# Shaping a nanobody to a TriTu family immunity protein

The surface this nanobody covers on its target, a TriTu family immunity protein from Myxococcaceae, is a set of β-strands bordered by loops. Acidic side chains and arginines lie close together there, beside a patch of leucine and valine.

Target sequence: MRTGILEAFHRWFSECGARLASPGVSIEFREVTNGDPRSARIDLESDSKLGRATVWETGLCDLELLDVETQEPLLYRHHEQLTPARLAAVLDEFAGHFGHPA

Starting nanobody (VHH): EVQLVESGGGLVQPGGSLRLSCAASGYTFSLQNMGWYRQAPGKGREFVAAIRYNGRTYYADSVKGRFTISRDNSKNTVYLQMNSLRAEDTAVYYCAASTEDSIIPKYWGQGTQVTVSS

Predicted structure:
């Protein structure tokens, strides 16, 4: 039995999303269920950065990060053929742009 | 396909006000974030203001407190109210919009000239 990539994304958000919803960081998770292929996304926003991670059921993922004040791209990455484990690692790294220092 | 058309530019004295409009047409329910950029002669295009689908607004530091962006979803139109205008606000103002696919602007208008001169 194989866990779907969108299910893995949903699980990642439910397990990790609460830690990202800290003072100064807003988070929104949304699904697009009537699309083909289906997709889901998380939007992150802080005082300095706007971020979006989009995951399609086909295993594609786009990561985008913008500077709030200039609207210049800070990061764009495209991933293909992601597994659930690889997706989690990619999302953890991306969310690190919005986490507090360790 | 989406087209953006700006209007409301013109000549105004320092300290004056203008209201820019950007009307979107076409496949407009795909639009998410809309905003304004400007380009003065001989300079690069710079960000002015943006409004997201959730109503949150952002402003360049140079216009905070003087400019207000707003959106009327029933008319597919975004507005930029510009108050306390200064000579350095002189530029061509461009409307820009992004879609569900990317947070980076995909569509751009042709621009409207704003000139602040006494």

Numbering runs sequentially along each chain and follows no antibody scheme. All structures and outcomes here are computed, and none has been confirmed in the laboratory.

In the starting model, the binder's CDR2 residues R52, Y53, R56 and Y58 face the acidic target residues E28, D43 and E45. CDR3 lies along target R41, R52, E64 and L66, while framework residues Y37 and F47 rest on the target loop around Q71. Both chains have an R52, so its owner is always stated.

Every substitution is in the nanobody. Each mutant is made from, and compared with, the best design so far, called the baseline.

## The CDR loops over the target's strands

The first mutant combines Y to R at position 53, D to Q at position 101 and S to Y at position 102. Predicted affinity falls. In the baseline, Y53 hydrogen-bonds to target E28 and D43, D101 only grazes the target, and S102 hydrogen-bonds to target E64. The mutant has no reliable modelled placement, and the blame cannot be assigned to any one substitution.

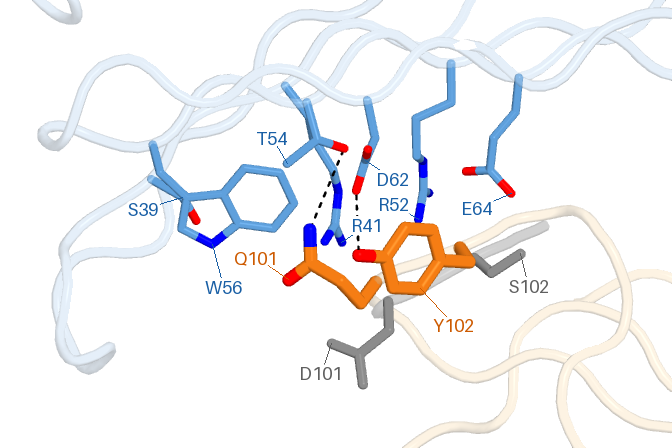
D to Q at position 101 and S to Y at position 102 near target R52, W56 and E64, with old side chains in gray, new ones in orange and target residues in blue. Dashes in these pictures mark polar contacts in a single prediction; some don't hold up in repeat predictions, and the text doesn't count them.

With Y to F at position 53 alone, the nanobody underperforms in silico. The ring that lies against target E28 and R30 is kept, but the hydroxyl available for hydrogen bonding is gone, and the complex becomes uncertain. That polar contact may matter in this starting sequence, though the evidence reaches no further.

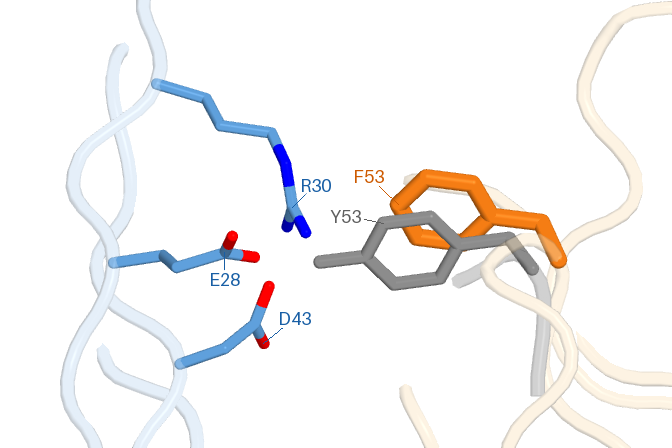
Y to F at position 53, with target E28, R30 and D43.

The mutant with Q to Y at position 32, in CDR1, is predicted to bind worse. Q32 has no consistent contact to lose, and the tyrosine version cannot be placed with confidence, so the contacts leave this result unexplained.

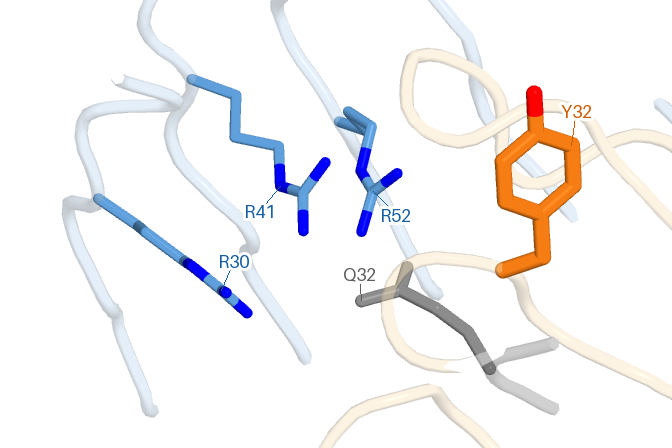
Q to Y at position 32, with target R30, R41 and R52.

Changing S to E at position 102 lowers predicted affinity. The serine's hydrogen-bond partner is target E64, and a glutamate would bring a longer, negative side chain up to that carboxylate. No dependable complex emerges, so crowding and repulsion are plausible causes only.

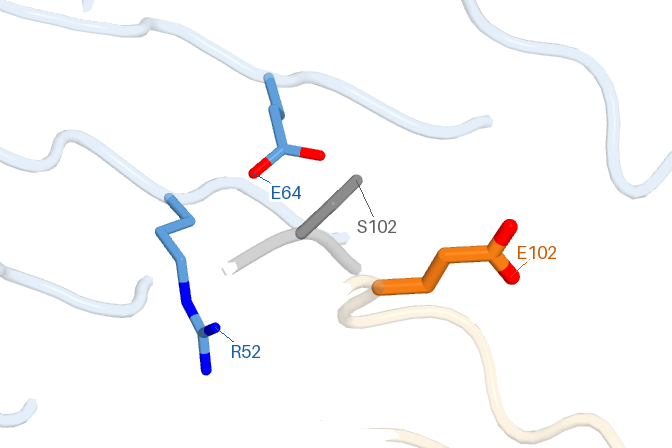
S to E at position 102, with target R52 and E64.

## Around target E45 and L66

R to W at position 56 underperforms in silico. The arginine lies against target E45 and forms a salt bridge with it, which a neutral indole cannot do. The tryptophan mutant's position on the target is unresolved.

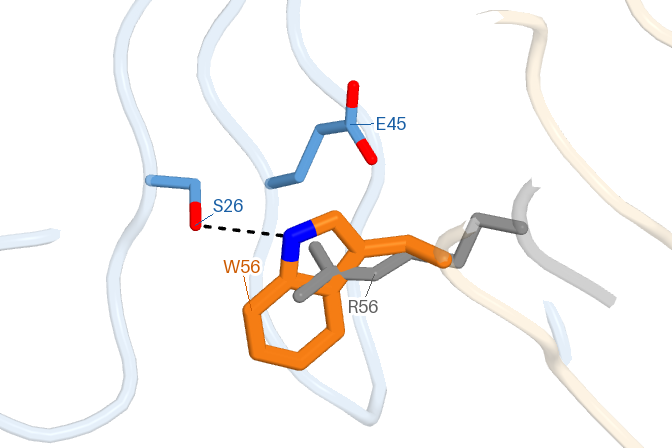
R to W at position 56, with target S26 and E45.

After I to L at position 104, predicted affinity probably falls, though this outcome is less certain. I104 makes hydrophobic contact with target L66 and P73. Leucine is the same size but branches farther from the backbone, which might alter the fit, but there is no trustworthy model in which to check.

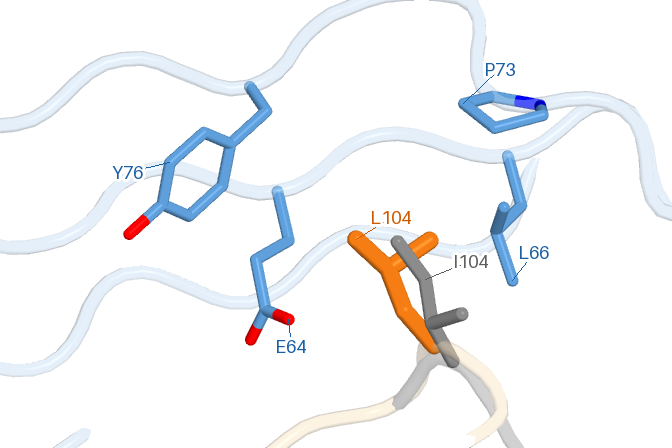
I to L at position 104, with target E64, L66, P73 and Y76.

For R to G at position 56, the prediction is worse binding. Glycine removes the side chain that reaches target E45, and the binding mode again becomes unclear. Since both a bulky and a minimal replacement fall short, the likely common cause is the missing salt bridge.

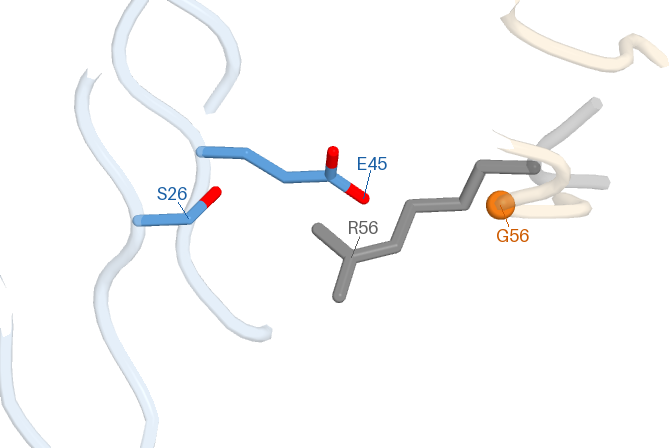
R to G at position 56, with target S26 and E45.

The next mutant carries Y to F at position 58, E to Y at position 100 and I to V at position 104, and it underperforms in silico. Phenylalanine lacks the hydroxyl that Y58 offers target E45, and valine has less reach toward target L66 and P73. The third change falls where the binder's backbone bonds to target R41 and R52. With no credible complex, these possible costs cannot be separated.

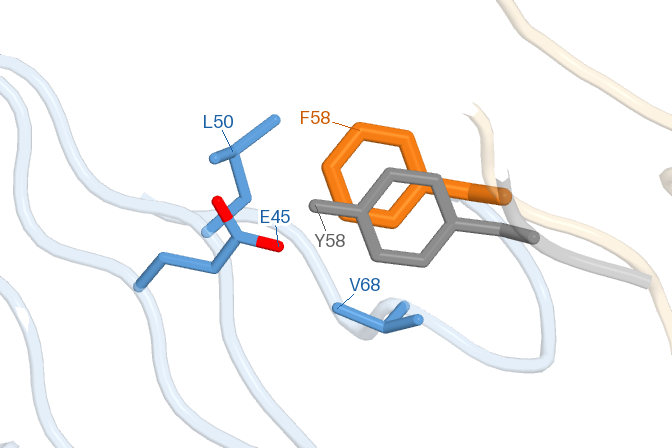
Y to F at position 58, with target E45, L50 and V68.

## CDR3 and CDR2 around target E64 and L50

Predicted affinity drops with S to D at position 102. Aspartate is shorter than glutamate, yet it still replaces a hydrogen-bond donor with an acid beside target E64. This mutant also lacks a well-defined placement.

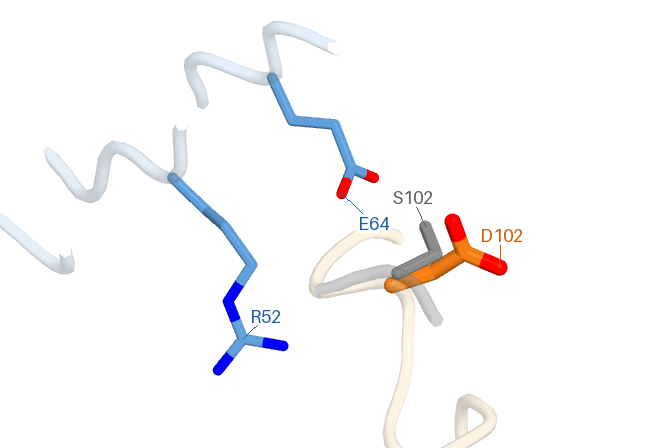
S to D at position 102, with target R52 and E64.

S to M at position 102 is predicted to bind worse, and no convincing arrangement is found for it. Methionine is neutral, so repulsion from target E64 cannot account for every result here. All the replacements tried are larger than serine and lack its short-reach hydroxyl, suggesting that the site prefers a small hydrogen-bond donor.

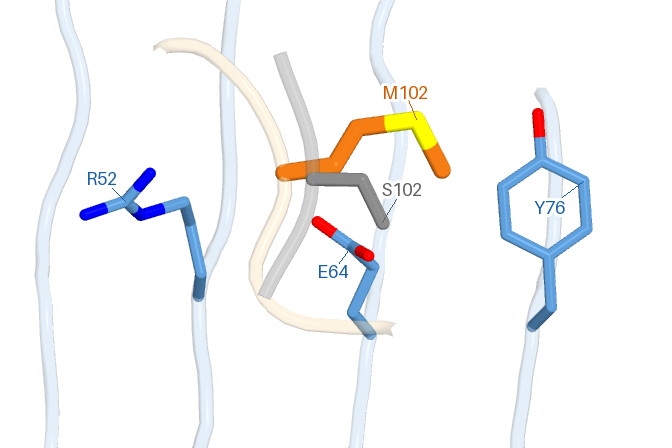
S to M at position 102, with target R52, E64 and Y76.

Together, R to H at position 52, Y to D at position 58 and I to V at position 103 lower predicted affinity. The binder's R52 forms salt bridges with target D43 and E45, which a short, mostly neutral histidine would struggle to keep. D58 would put an acid near target E45, and V103 trims a side chain nestled among target L50, R52, E64 and L66. Any of these could contribute, and the mutant's own placement is unreliable.

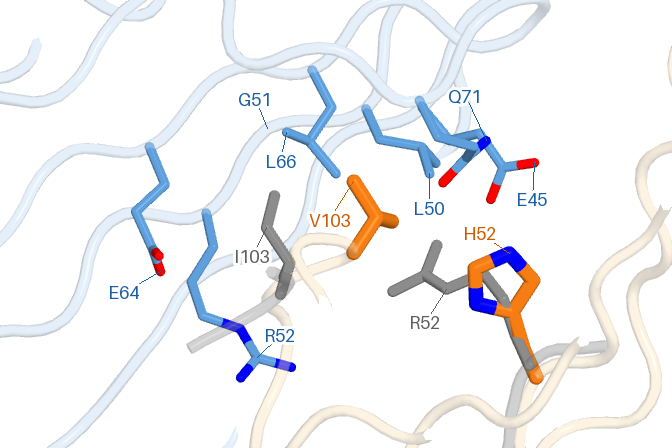
I to V at position 103 and R to H at position 52, overlaid on the earlier design's pose, with target E45, L50, R52, E64 and L66.

A mutant with Y to W at position 53, Y to F at position 58 and T to V at position 99 underperforms in silico. Both tyrosines lose hydroxyls that face target carboxylates, while T99 only brushes target R52 in the baseline. The complex is too uncertain to show which change matters.

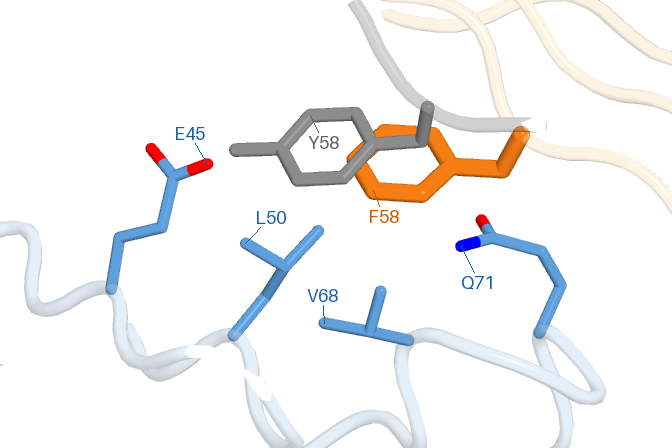
Y to F at position 58, with target E45, L50, V68 and Q71.

## Around target R52 and E28

On its own, E to Y at position 100 is predicted to bind worse. E100 bonds to target R41 and R52 through its backbone, which tyrosine shares, so those contacts do not directly explain the loss. A bulky ring might disturb the loop, but the mutant yields no firm structure to show it.

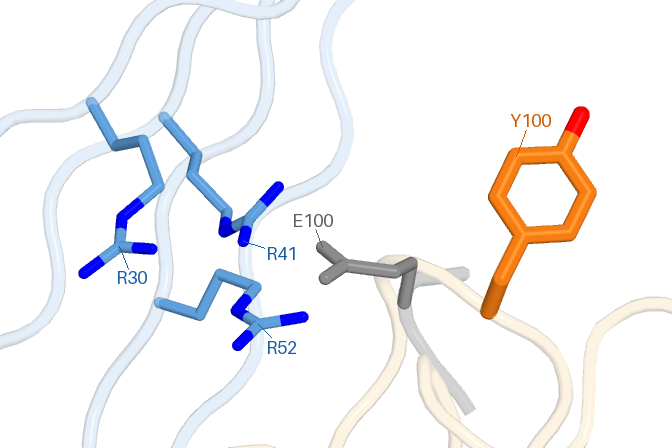
E to Y at position 100, with target R30, R41 and R52.

With N to D at position 33, in CDR1, predicted affinity rises sharply, and this mutant becomes the baseline. N33 has no consistent target contact, and D33 only grazes target R52, although a negative charge near that arginine may be favorable.

Other contacts shift too. The binder's K64 gains a salt bridge with target E69, Y53 settles against target D43, and E100 meets target V32. Meanwhile Y58 stops resting on target E45, and I103 draws away from target L50 and G51. The slight direct contact hardly explains so large a gain, which may reflect a better seating of the whole nanobody.

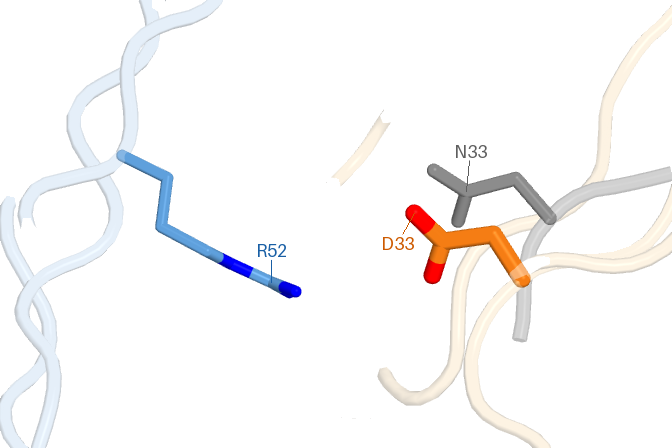
N to D at position 33, with target R52.

N to S at position 54 underperforms in silico by a wide margin. N54 lightly touches target E28 and E45, whereas the shorter serine reaches only E45. Neighboring Y53 loses its hydrogen bond to target E28, and a new one from the binder's Q32 to target R41 does not compensate. The amide may help hold CDR2 against the acidic strands, though these modest changes only partly explain the drop.

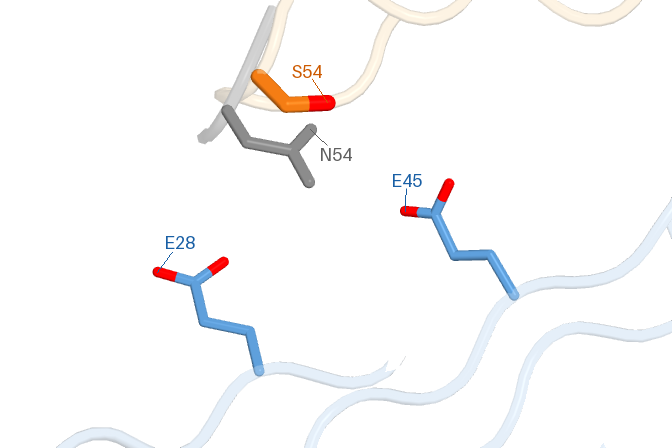
N to S at position 54, with target E28 and E45.

Made alone, D to Q at position 101 raises predicted affinity and is carried forward. The aspartate skims several target residues, including the acids D62 and E64. Glutamine lies against target W56 and makes a backbone hydrogen bond with target T54. The binder's S102 also gains a backbone bond with target R52, and Q32 bonds to target R41.

Removing a negative charge near acids probably lets CDR3 sit closer. This substitution also appeared in the first mutant, a reminder that a combination says little about each of its parts.

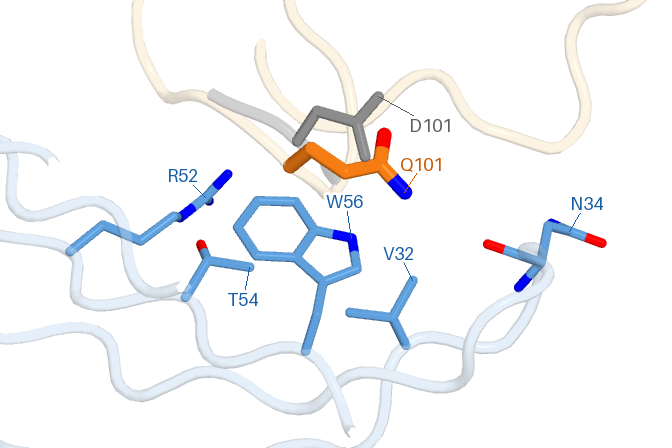
D to Q at position 101, with target V32, N34, R52, T54 and W56.

## Target R30 and the CDR3 site

The mutant with Y to T at position 53, S to E at position 102 and I to W at position 103 is predicted to bind far worse. It removes the ring lying on target R30 and D43, puts an acid beside target E64, and enlarges a side chain already fitted against target R52, E64 and L66. No reliable complex results, and the cost of each substitution is unknown.

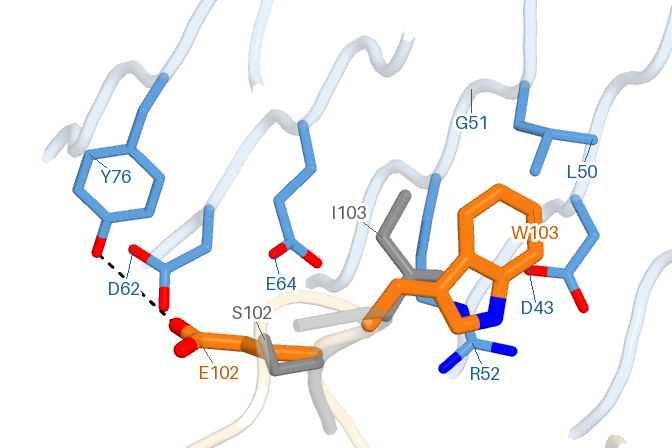
I to W at position 103 and S to E at position 102, with target L50, R52, D62 and E64.

Combining A to V at position 50, Y to F at position 53 and E to Q at position 100 outperforms the baseline in silico, and all three are kept. V50 just reaches target Q71, where alanine had no consistent contact. F53 gives up the hydrogen bonds to target E28 and D43 but stays against R30 and D43. Q100 keeps its position's earlier contacts and adds hydrogen bonds to target T33 and its backbone, as suits an amide that can both donate and accept.

Elsewhere, the binder's N54 now bonds to target E28, while Q32 loses its bond to target R41. No single substitution can take the credit. Still, phenylalanine underperformed at position 53 in the starting sequence and is tolerated here, so the value of that hydroxyl seems to depend on its surroundings.

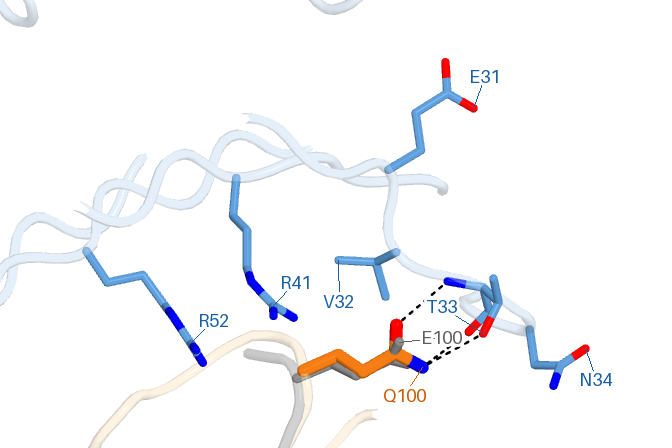
E to Q at position 100, with target V32, T33, R41 and R52.

Predicted affinity falls steeply with F to L at position 53. The phenyl ring rests on target R30 and D43, but leucine keeps no consistent contact. The effect spreads to CDR3, where Q100 loses its hydrogen bonds to target T33 and R41. A flat ring against the arginine probably steadies the interface in a way that a branched aliphatic side chain cannot.

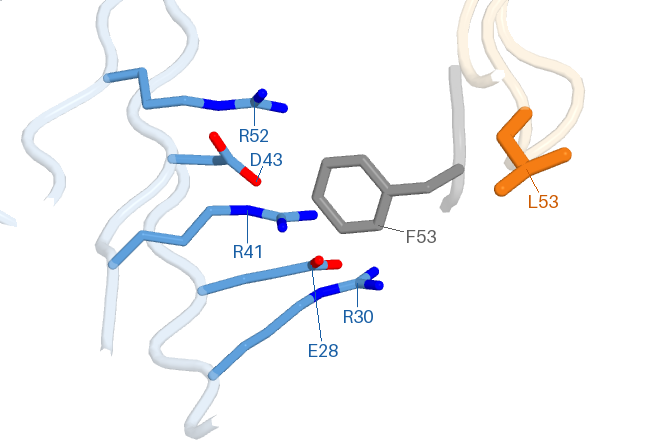
F to L at position 53, with target E28, R30, R41 and D43.

## What this target wants from a binder

The best design carries N to D at position 33, A to V at position 50, Y to F at position 53, E to Q at position 100 and D to Q at position 101. It is predicted to bind far better than the starting nanobody, and its interface is modelled with confidence.

Best design: EVQLVESGGGLVQPGGSLRLSCAASGYTFSLQDMGWYRQAPGKGREFVAVIRFNGRTYYADSVKGRFTISRDNSKNTVYLQMNSLRAEDTAVYYCAASTQQSIIPKYWGQGTQVTVSS

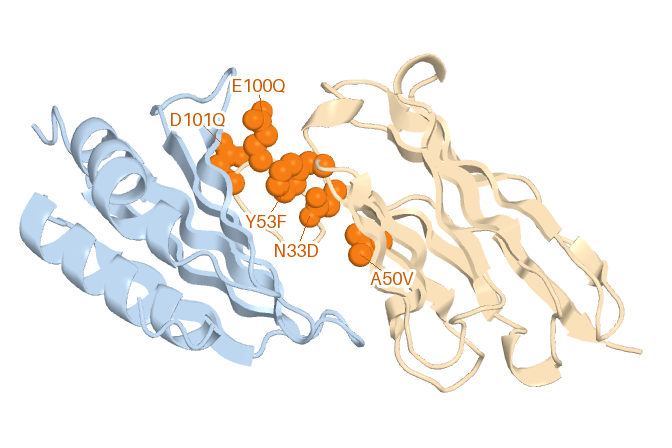
The whole final complex, with the target in pale blue, the binder in pale orange and the side chains that differ from the start as orange spheres.

In CDR2, the predictions favor positive charges and hydrogen-bond donors facing target E28, D43 and E45. The binder's R52 and R56 supply salt bridges, and N54 and Y58 supply hydrogen bonds, although positions 52 and 58 were varied only in combinations. Position 53 favors a six-membered aromatic ring against target R30. In CDR1, aspartate is favored at position 33, near target R52.

In CDR3, the favored pattern is a backbone hydrogen-bonded to the target's strands, with neutral glutamine at position 101 against target W56 and, less certainly, at position 100 beside target T33. A small serine suits position 102 next to target E64, and isoleucines at positions 103 and 104 cover target L66. In the framework, F47 rests on the target loop from E69 to Q71, and K64 pairs with target E69.

The predictions argue against acidic or larger side chains at position 102, tyrosine at position 32 or 100, loss of the arginine at position 56, serine at position 54, and an aliphatic side chain in place of the ring at position 53.